# Fitting a nanobody to a helical surface

The surface this nanobody covers belongs to a conserved cytosolic protein from bacteria. It is built from helices, with aromatic and aliphatic side chains lying among polar and positively charged ones.

Target sequence: MIYDNLKAMVFELQKSGDTFKLGVLRYFISQVQNKEIELRAQQKPLTDEDVFKVIRKQVKNRKEAAELFEKGGRADLVEKEKKELVVYEEFAKMFPFELEQPVNFPPQNKK

Starting nanobody: EVQLVESGGGLVQPGRSLTLSCAASGFDFFLFDSGWYRQAPGKQRELVAAIDLDRTKYIDSVRGRFTISRDNAKNSIYLQMNSLRPEDTALYYCARGNNFDSSDSNYIYWGQGTQVTVSS

In the nanobody's first binding loop, CDR1, Phe30, Leu31 and Phe32 rest against target Lys7, Val10, Phe11, Arg26 and Ile29. CDR2 gathers around target Gln14, while CDR3 reaches target Tyr27 and Ser30. Numbering runs sequentially along each chain, without an antibody scheme.

All structures and effects on binding here come from computation, not experiment. Each mutant makes replacements in the best nanobody so far, the baseline, and is compared with it.

## 1. Arg96Thr and Tyr107Thr

True or false: these CDR3 replacements loosen predicted binding?

Prediction: True. Arg96 hydrogen-bonds to target Ser30, and Tyr107 lies against target Tyr27 and Ser30. Threonines may be too short to reach, though the mutant cannot be placed reliably. Neither is kept.

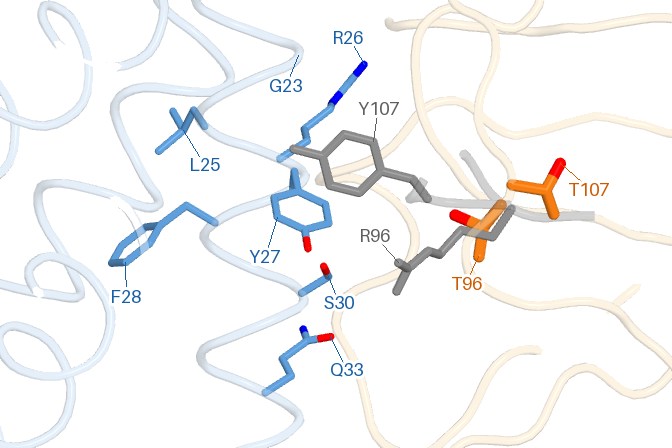
Arg96Thr and Tyr107Thr, with old side chains gray, new ones orange, and target residues, including Tyr27 and Ser30, blue. Each close-up shows one of several predicted models, with close polar atoms joined by dashes; the text counts only contacts that most of the models share.

## 2. Leu53Asp, Asp101Ser and Tyr107Leu

How do these replacements affect complex formation?

Prediction: It is disfavoured, so the baseline stays. CDR2's Leu53 touches target Phe11 and Gln14, where a charge may be unwelcome, and CDR3 loses the Tyr107 ring. Asp101 has no steady contact to lose. Without a dependable pose, the cause remains open.

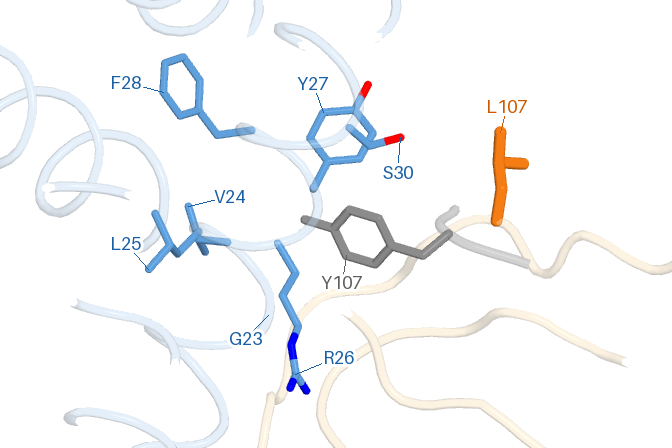
Tyr107Leu, laid onto the earlier pose, near target Tyr27 and Ser30.

## 3. Asn98Phe

Suppose phenylalanine replaces Asn98 in CDR3. Is that an upgrade?

Prediction: No, a downgrade, and it is dropped. Asn98 has no steady target contact in this baseline, and the mutant's placement is uncertain, so contacts offer no explanation.

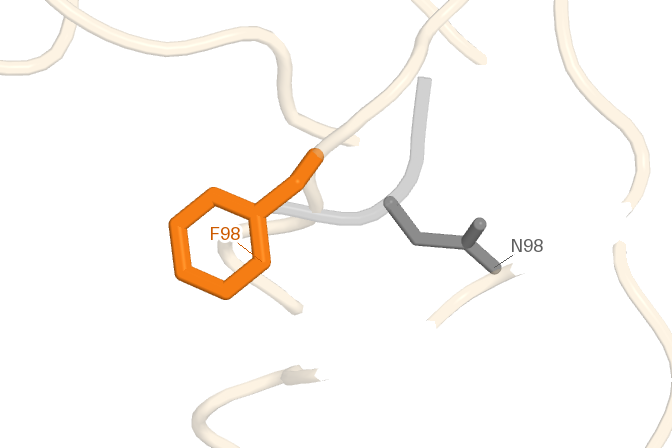
Asn98Phe on the earlier pose, with no target residue close enough to draw.

## 4. Tyr107Trp

True or false: tryptophan at this CDR3 position weakens modelled binding?

Prediction: True, so tyrosine stays. The larger ring may fit poorly where tyrosine meets target Tyr27 and Ser30, although no trustworthy pose emerges to confirm it.

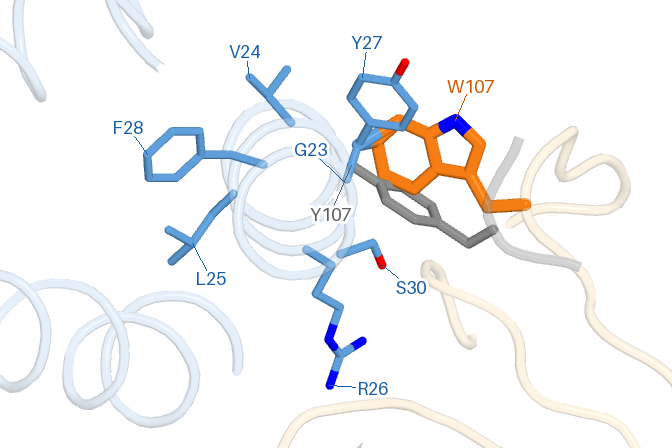
Tyr107Trp beside target Tyr27 and Ser30.

## 5. Asp101Gln

What does removing this CDR3 charge do to complex formation?

Prediction: It is essentially unaffected. Aspartate has no steady partner, and glutamine only brushes target Leu22 and Arg26, apparently too lightly to matter. Asp101 stays.

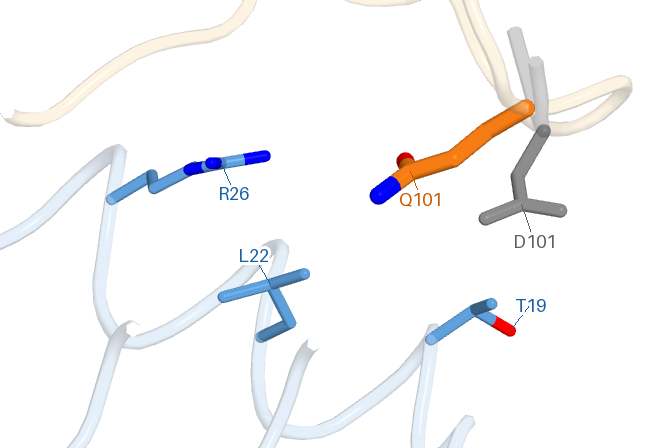
Asp101Gln near target Thr19, Leu22 and Arg26.

## 6. Leu31Trp

Would swapping tryptophan into this CDR1 position improve binding?

Prediction: Yes, and this becomes the baseline. Tryptophan keeps leucine's contacts with target Lys7 and Val10 and the backbone hydrogen bond to Arg26, while adding target Phe11. Its broad ring probably covers this hydrophobic patch more fully.

The pose also shifts: Asp52 settles against target Gln14, Leu53 gains target Val10, and Tyr107 leaves target Ser30.

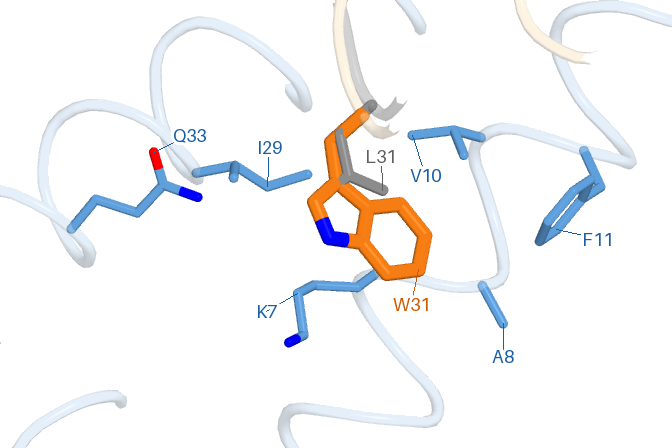
Leu31Trp among target Lys7, Val10 and Phe11.

## 7. Phe30Trp, Phe32Tyr and Asp52Thr

True or false: this mutant is expected to bind less tightly?

Prediction: True, far less, and it is discarded. In the baseline, Phe30 meets target Phe11, and Phe32 meets target Arg26, Ile29 and Ser30. CDR2's Asp52 forms a salt bridge with target Arg26, which neutral threonine cannot do. With no reliable pose, any of the three could be responsible.

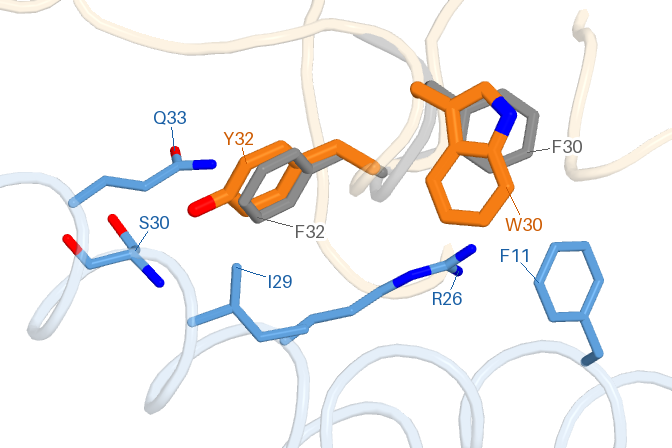
Phe30Trp and Phe32Tyr on the earlier pose, near target Phe11, Arg26 and Ile29.

## 8. Leu53Asn, Arg55His and Asn98Tyr

How does complex formation respond to these CDR2 and CDR3 replacements?

Prediction: It is strongly disfavoured, and none is kept. Leu53 covers target Val10, Phe11 and Gln14, Arg55 leans on that same glutamine, and Asn98 now touches target Arg26. Lost hydrophobic packing is a plausible cause, but the new arrangement is unresolved.

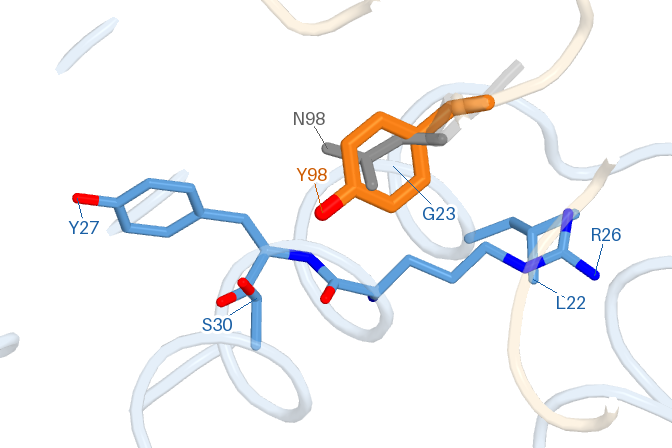
Asn98Tyr on the earlier pose, near target Arg26, Tyr27 and Ser30.

## 9. Asp28Glu, Asp33Val and Asn98Phe

Suppose these CDR1 and CDR3 replacements arrive together. Is that an upgrade?

Prediction: Yes, a large one, and all three join the baseline. Phe98 keeps asparagine's packing and backbone hydrogen bond with target Arg26 and extends to target Tyr27 and Ser30. Like their predecessors, Glu28 and Val33 only graze target Gln33 and Arg26, respectively. Phe32 gains contact with target Gln33.

Asn98Phe hurts in mutant 3, so its value seems to depend on context, perhaps the shifted pose or the accompanying replacements.

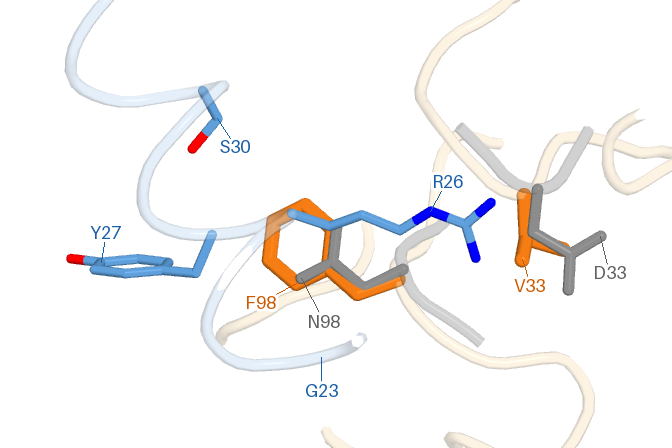
Asn98Phe and Asp33Val with target Arg26, Tyr27 and Ser30.

## 10. Trp31Leu, Val33Asn and Tyr107Pro

True or false: this combination lowers predicted affinity?

Prediction: True, sharply, so the baseline stands. Leu31 holds target Lys7 but gives up Val10 and Phe11, Pro107 loses target Tyr27, and Asn33 still only skims target Arg26. Phe98 also loses its hold on that arginine. New target contacts from Arg96 and Asn106 apparently cannot compensate.

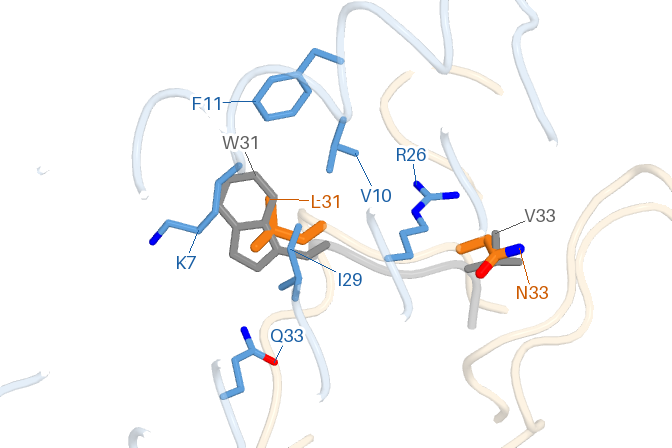
Trp31Leu and Val33Asn with target Lys7, Val10, Phe11 and Arg26.

## 11. Leu53Asn

What happens to complex formation with this CDR2 replacement alone?

Prediction: It is strongly disfavoured, so leucine stays. Asparagine trades packing against target Val10, Phe11 and Gln14 for a hydrogen bond to that glutamine, while Asp52 and Arg55 lose interactions with it. Although similar in size, the polar amide seems a poor cover for this hydrophobic surface.

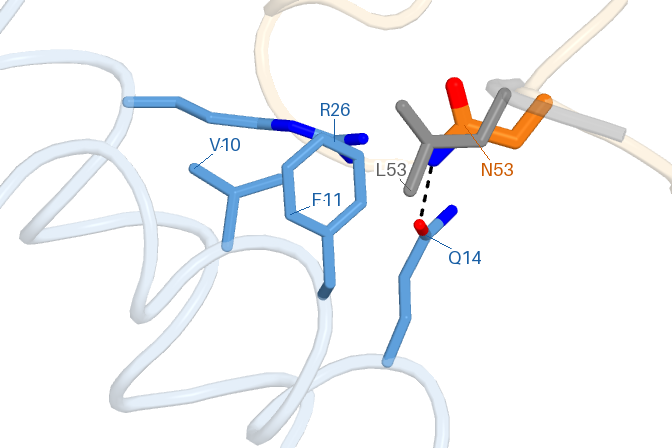
Leu53Asn beside target Val10, Phe11 and Gln14.

## 12. Phe30Ile and Trp31Asp

Would this CDR1 pair be a step up for binding?

Prediction: No, a long step down, and both are dropped. Both original rings touch target Phe11, and Trp31 also covers target Lys7 and Val10. No convincing pose emerges, but a smaller side chain and a carboxylate probably leave this patch poorly covered.

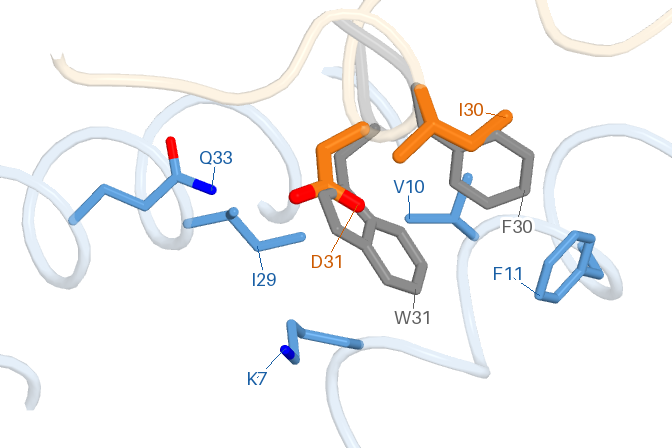
Phe30Ile and Trp31Asp on the earlier pose, near target Lys7, Val10 and Phe11.

## 13. Phe29Leu and Asn106Asp

True or false: these replacements, in CDR1 and CDR3, weaken computed binding?

Prediction: False; it is expected to tighten, and both enter the baseline. Neither position touches the target steadily before or after, so contacts do not explain the gain, and neither replacement can take sole credit.

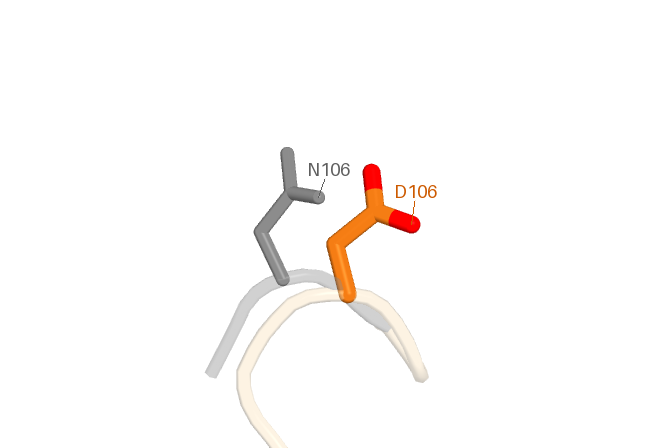
Asn106Asp, with no target residue near enough to show.

## 14. Asp54Gln and Phe98Asn

How does this pair change complex formation?

Prediction: It is strongly disfavoured, and the baseline holds. CDR2's position 54 hydrogen-bonds to target Gln14 either way. Asn98 stays against target Arg26 and makes a backbone hydrogen bond to it, but loses target Tyr27 and Ser30. That loss looks the likelier cause, though this pair cannot establish it.

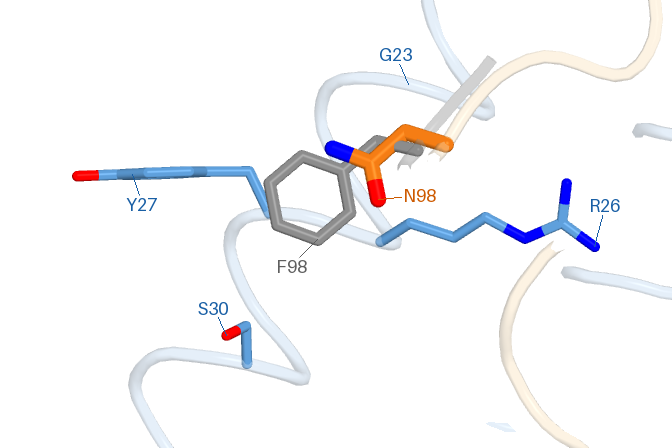
Phe98Asn near target Arg26, Tyr27 and Ser30.

## 15. Phe32Tyr

Suppose this CDR1 ring gains a hydroxyl. Is that an upgrade?

Prediction: No, a large downgrade, so Phe32 stays. Phenylalanine sits against target Arg26, Ile29, Ser30 and Gln33. Tyrosine adds hydrogen bonds to target Gln33 and the Ser30 backbone but loses Ile29. Those bonds may not repay the lost hydrophobic contact and the cost of taking a hydroxyl out of water.

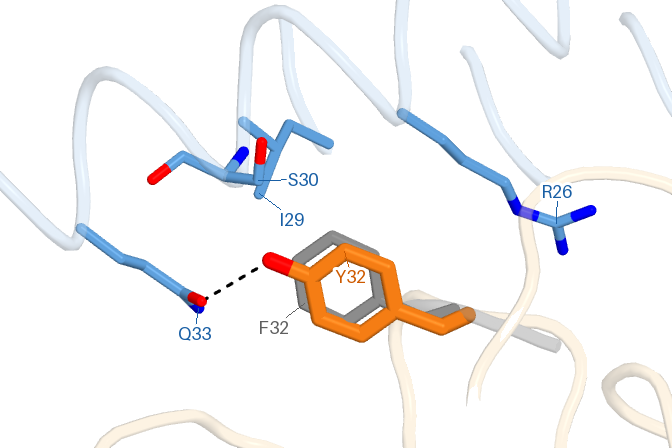
Phe32Tyr among target Arg26, Ile29, Ser30 and Gln33.

## 16. Phe98Asn

True or false: this CDR3 replacement alone loosens predicted binding?

Prediction: True, greatly. Position 98 again loses target Tyr27 and Ser30, although it gains a backbone hydrogen bond to target Arg26 and Arg96 bonds to target Ser30. This isolates the importance of Phe98 in this baseline, and it stays.

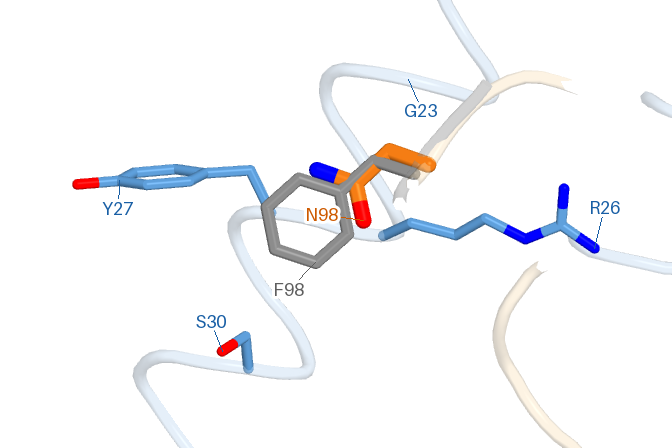
Phe98Asn with target Gly23, Arg26, Tyr27 and Ser30.

## 17. Phe27Ser, Asp52Gln and Phe98Trp

What does a replacement in each loop do to complex formation?

Prediction: It is strongly disfavoured, and none is retained. Binder Phe27 only grazes target Gln33, but Gln52 removes the charge that pairs with target Arg26, and Trp98 may be too bulky for phenylalanine's site. The mutant has no dependable pose, and these effects cannot be separated.

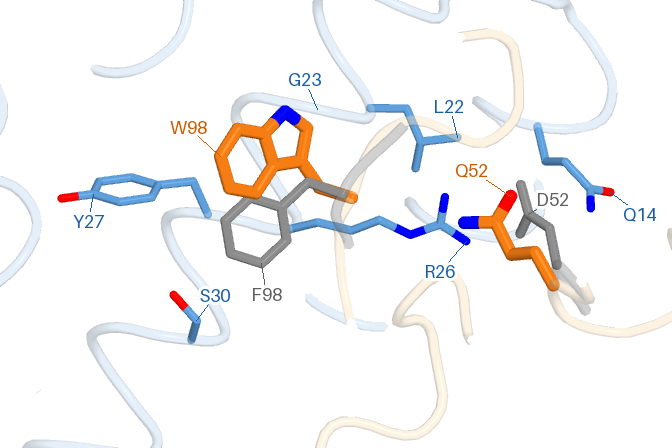
Phe98Trp and Asp52Gln on the earlier pose, near target Gln14, Arg26 and Tyr27.

## 18. Glu28Asp

Would shortening this acidic CDR1 side chain improve binding?

Prediction: No, it is a wash, and Glu28 stays. A backbone hydrogen bond to target Gln33 fades to a light touch, suggesting that it contributes little.

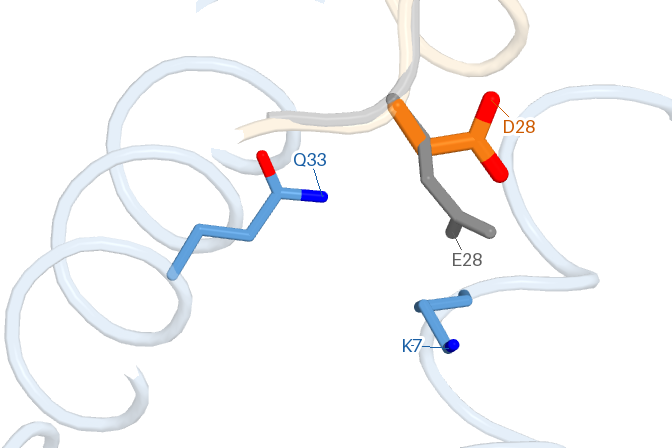
Glu28Asp near target Lys7 and Gln33.

## 19. Val33Leu

True or false: a longer side chain at this CDR1 position reduces modelled affinity?

Prediction: True, so valine stays. Both residues merely brush target Arg26. Elsewhere, Asn99 gains target Gly23 while Asp52 loses a hydrogen bond to target Gln14, so the extra bulk may disturb neighbouring loops.

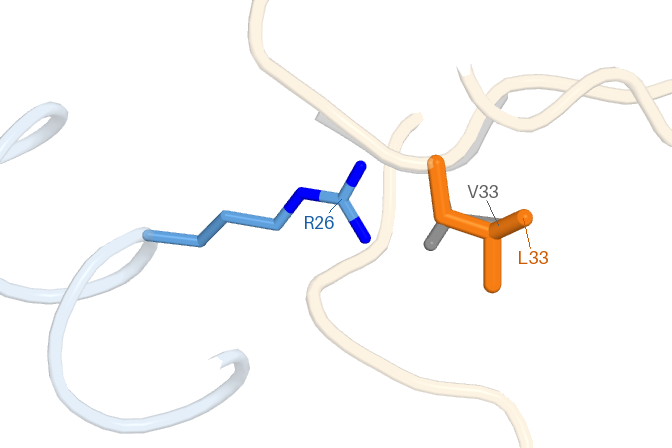
Val33Leu beside target Arg26.

## What this target wants

The best design is mutant 13, with a confidently modelled interface and far better predicted binding than the start. It carries Asp28Glu, Phe29Leu, Leu31Trp, Asp33Val, Asn98Phe and Asn106Asp.

Final nanobody: EVQLVESGGGLVQPGRSLTLSCAASGFELFWFVSGWYRQAPGKQRELVAAIDLDRTKYIDSVRGRFTISRDNAKNSIYLQMNSLRPEDTALYYCARGFNFDSSDSDYIYWGQGTQVTVSS

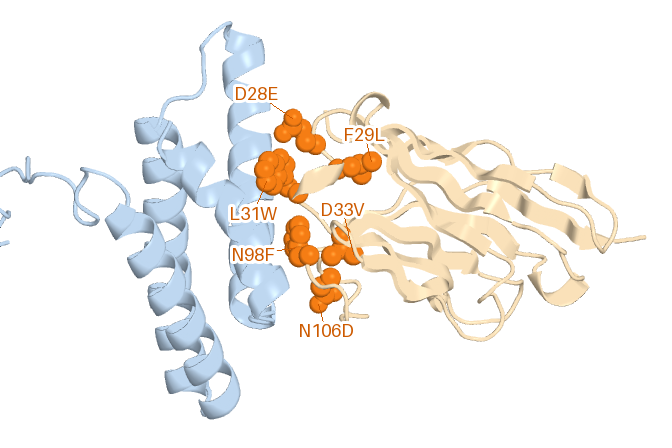
The final complex, with the target pale blue, the nanobody pale orange, and side chains that differ from the start as orange spheres.

The predictions favour hydrophobic cover on two patches. Around target Val10 and Phe11, that means a broad ring at binder position 31 and leucine at 53, alongside Phe30. Along target Arg26, Tyr27, Ile29 and Ser30, it means phenylalanines at binder positions 32 and 98, supported by Tyr107. Phe98 depends on its setting, since it hurts when added alone to the starting design.

The favoured designs also keep binder Asp52, which links target Gln14 and Arg26, although it is never replaced alone. Binder positions 28 and 101 tolerate the replacements tried singly.

The predictions argue against enlarging binder Val33 or Tyr107 and, most clearly, against trading packing for polarity at positions 32, 53 and 98. At each of these three, a polar replacement gains hydrogen bonding yet is predicted to bind far less tightly.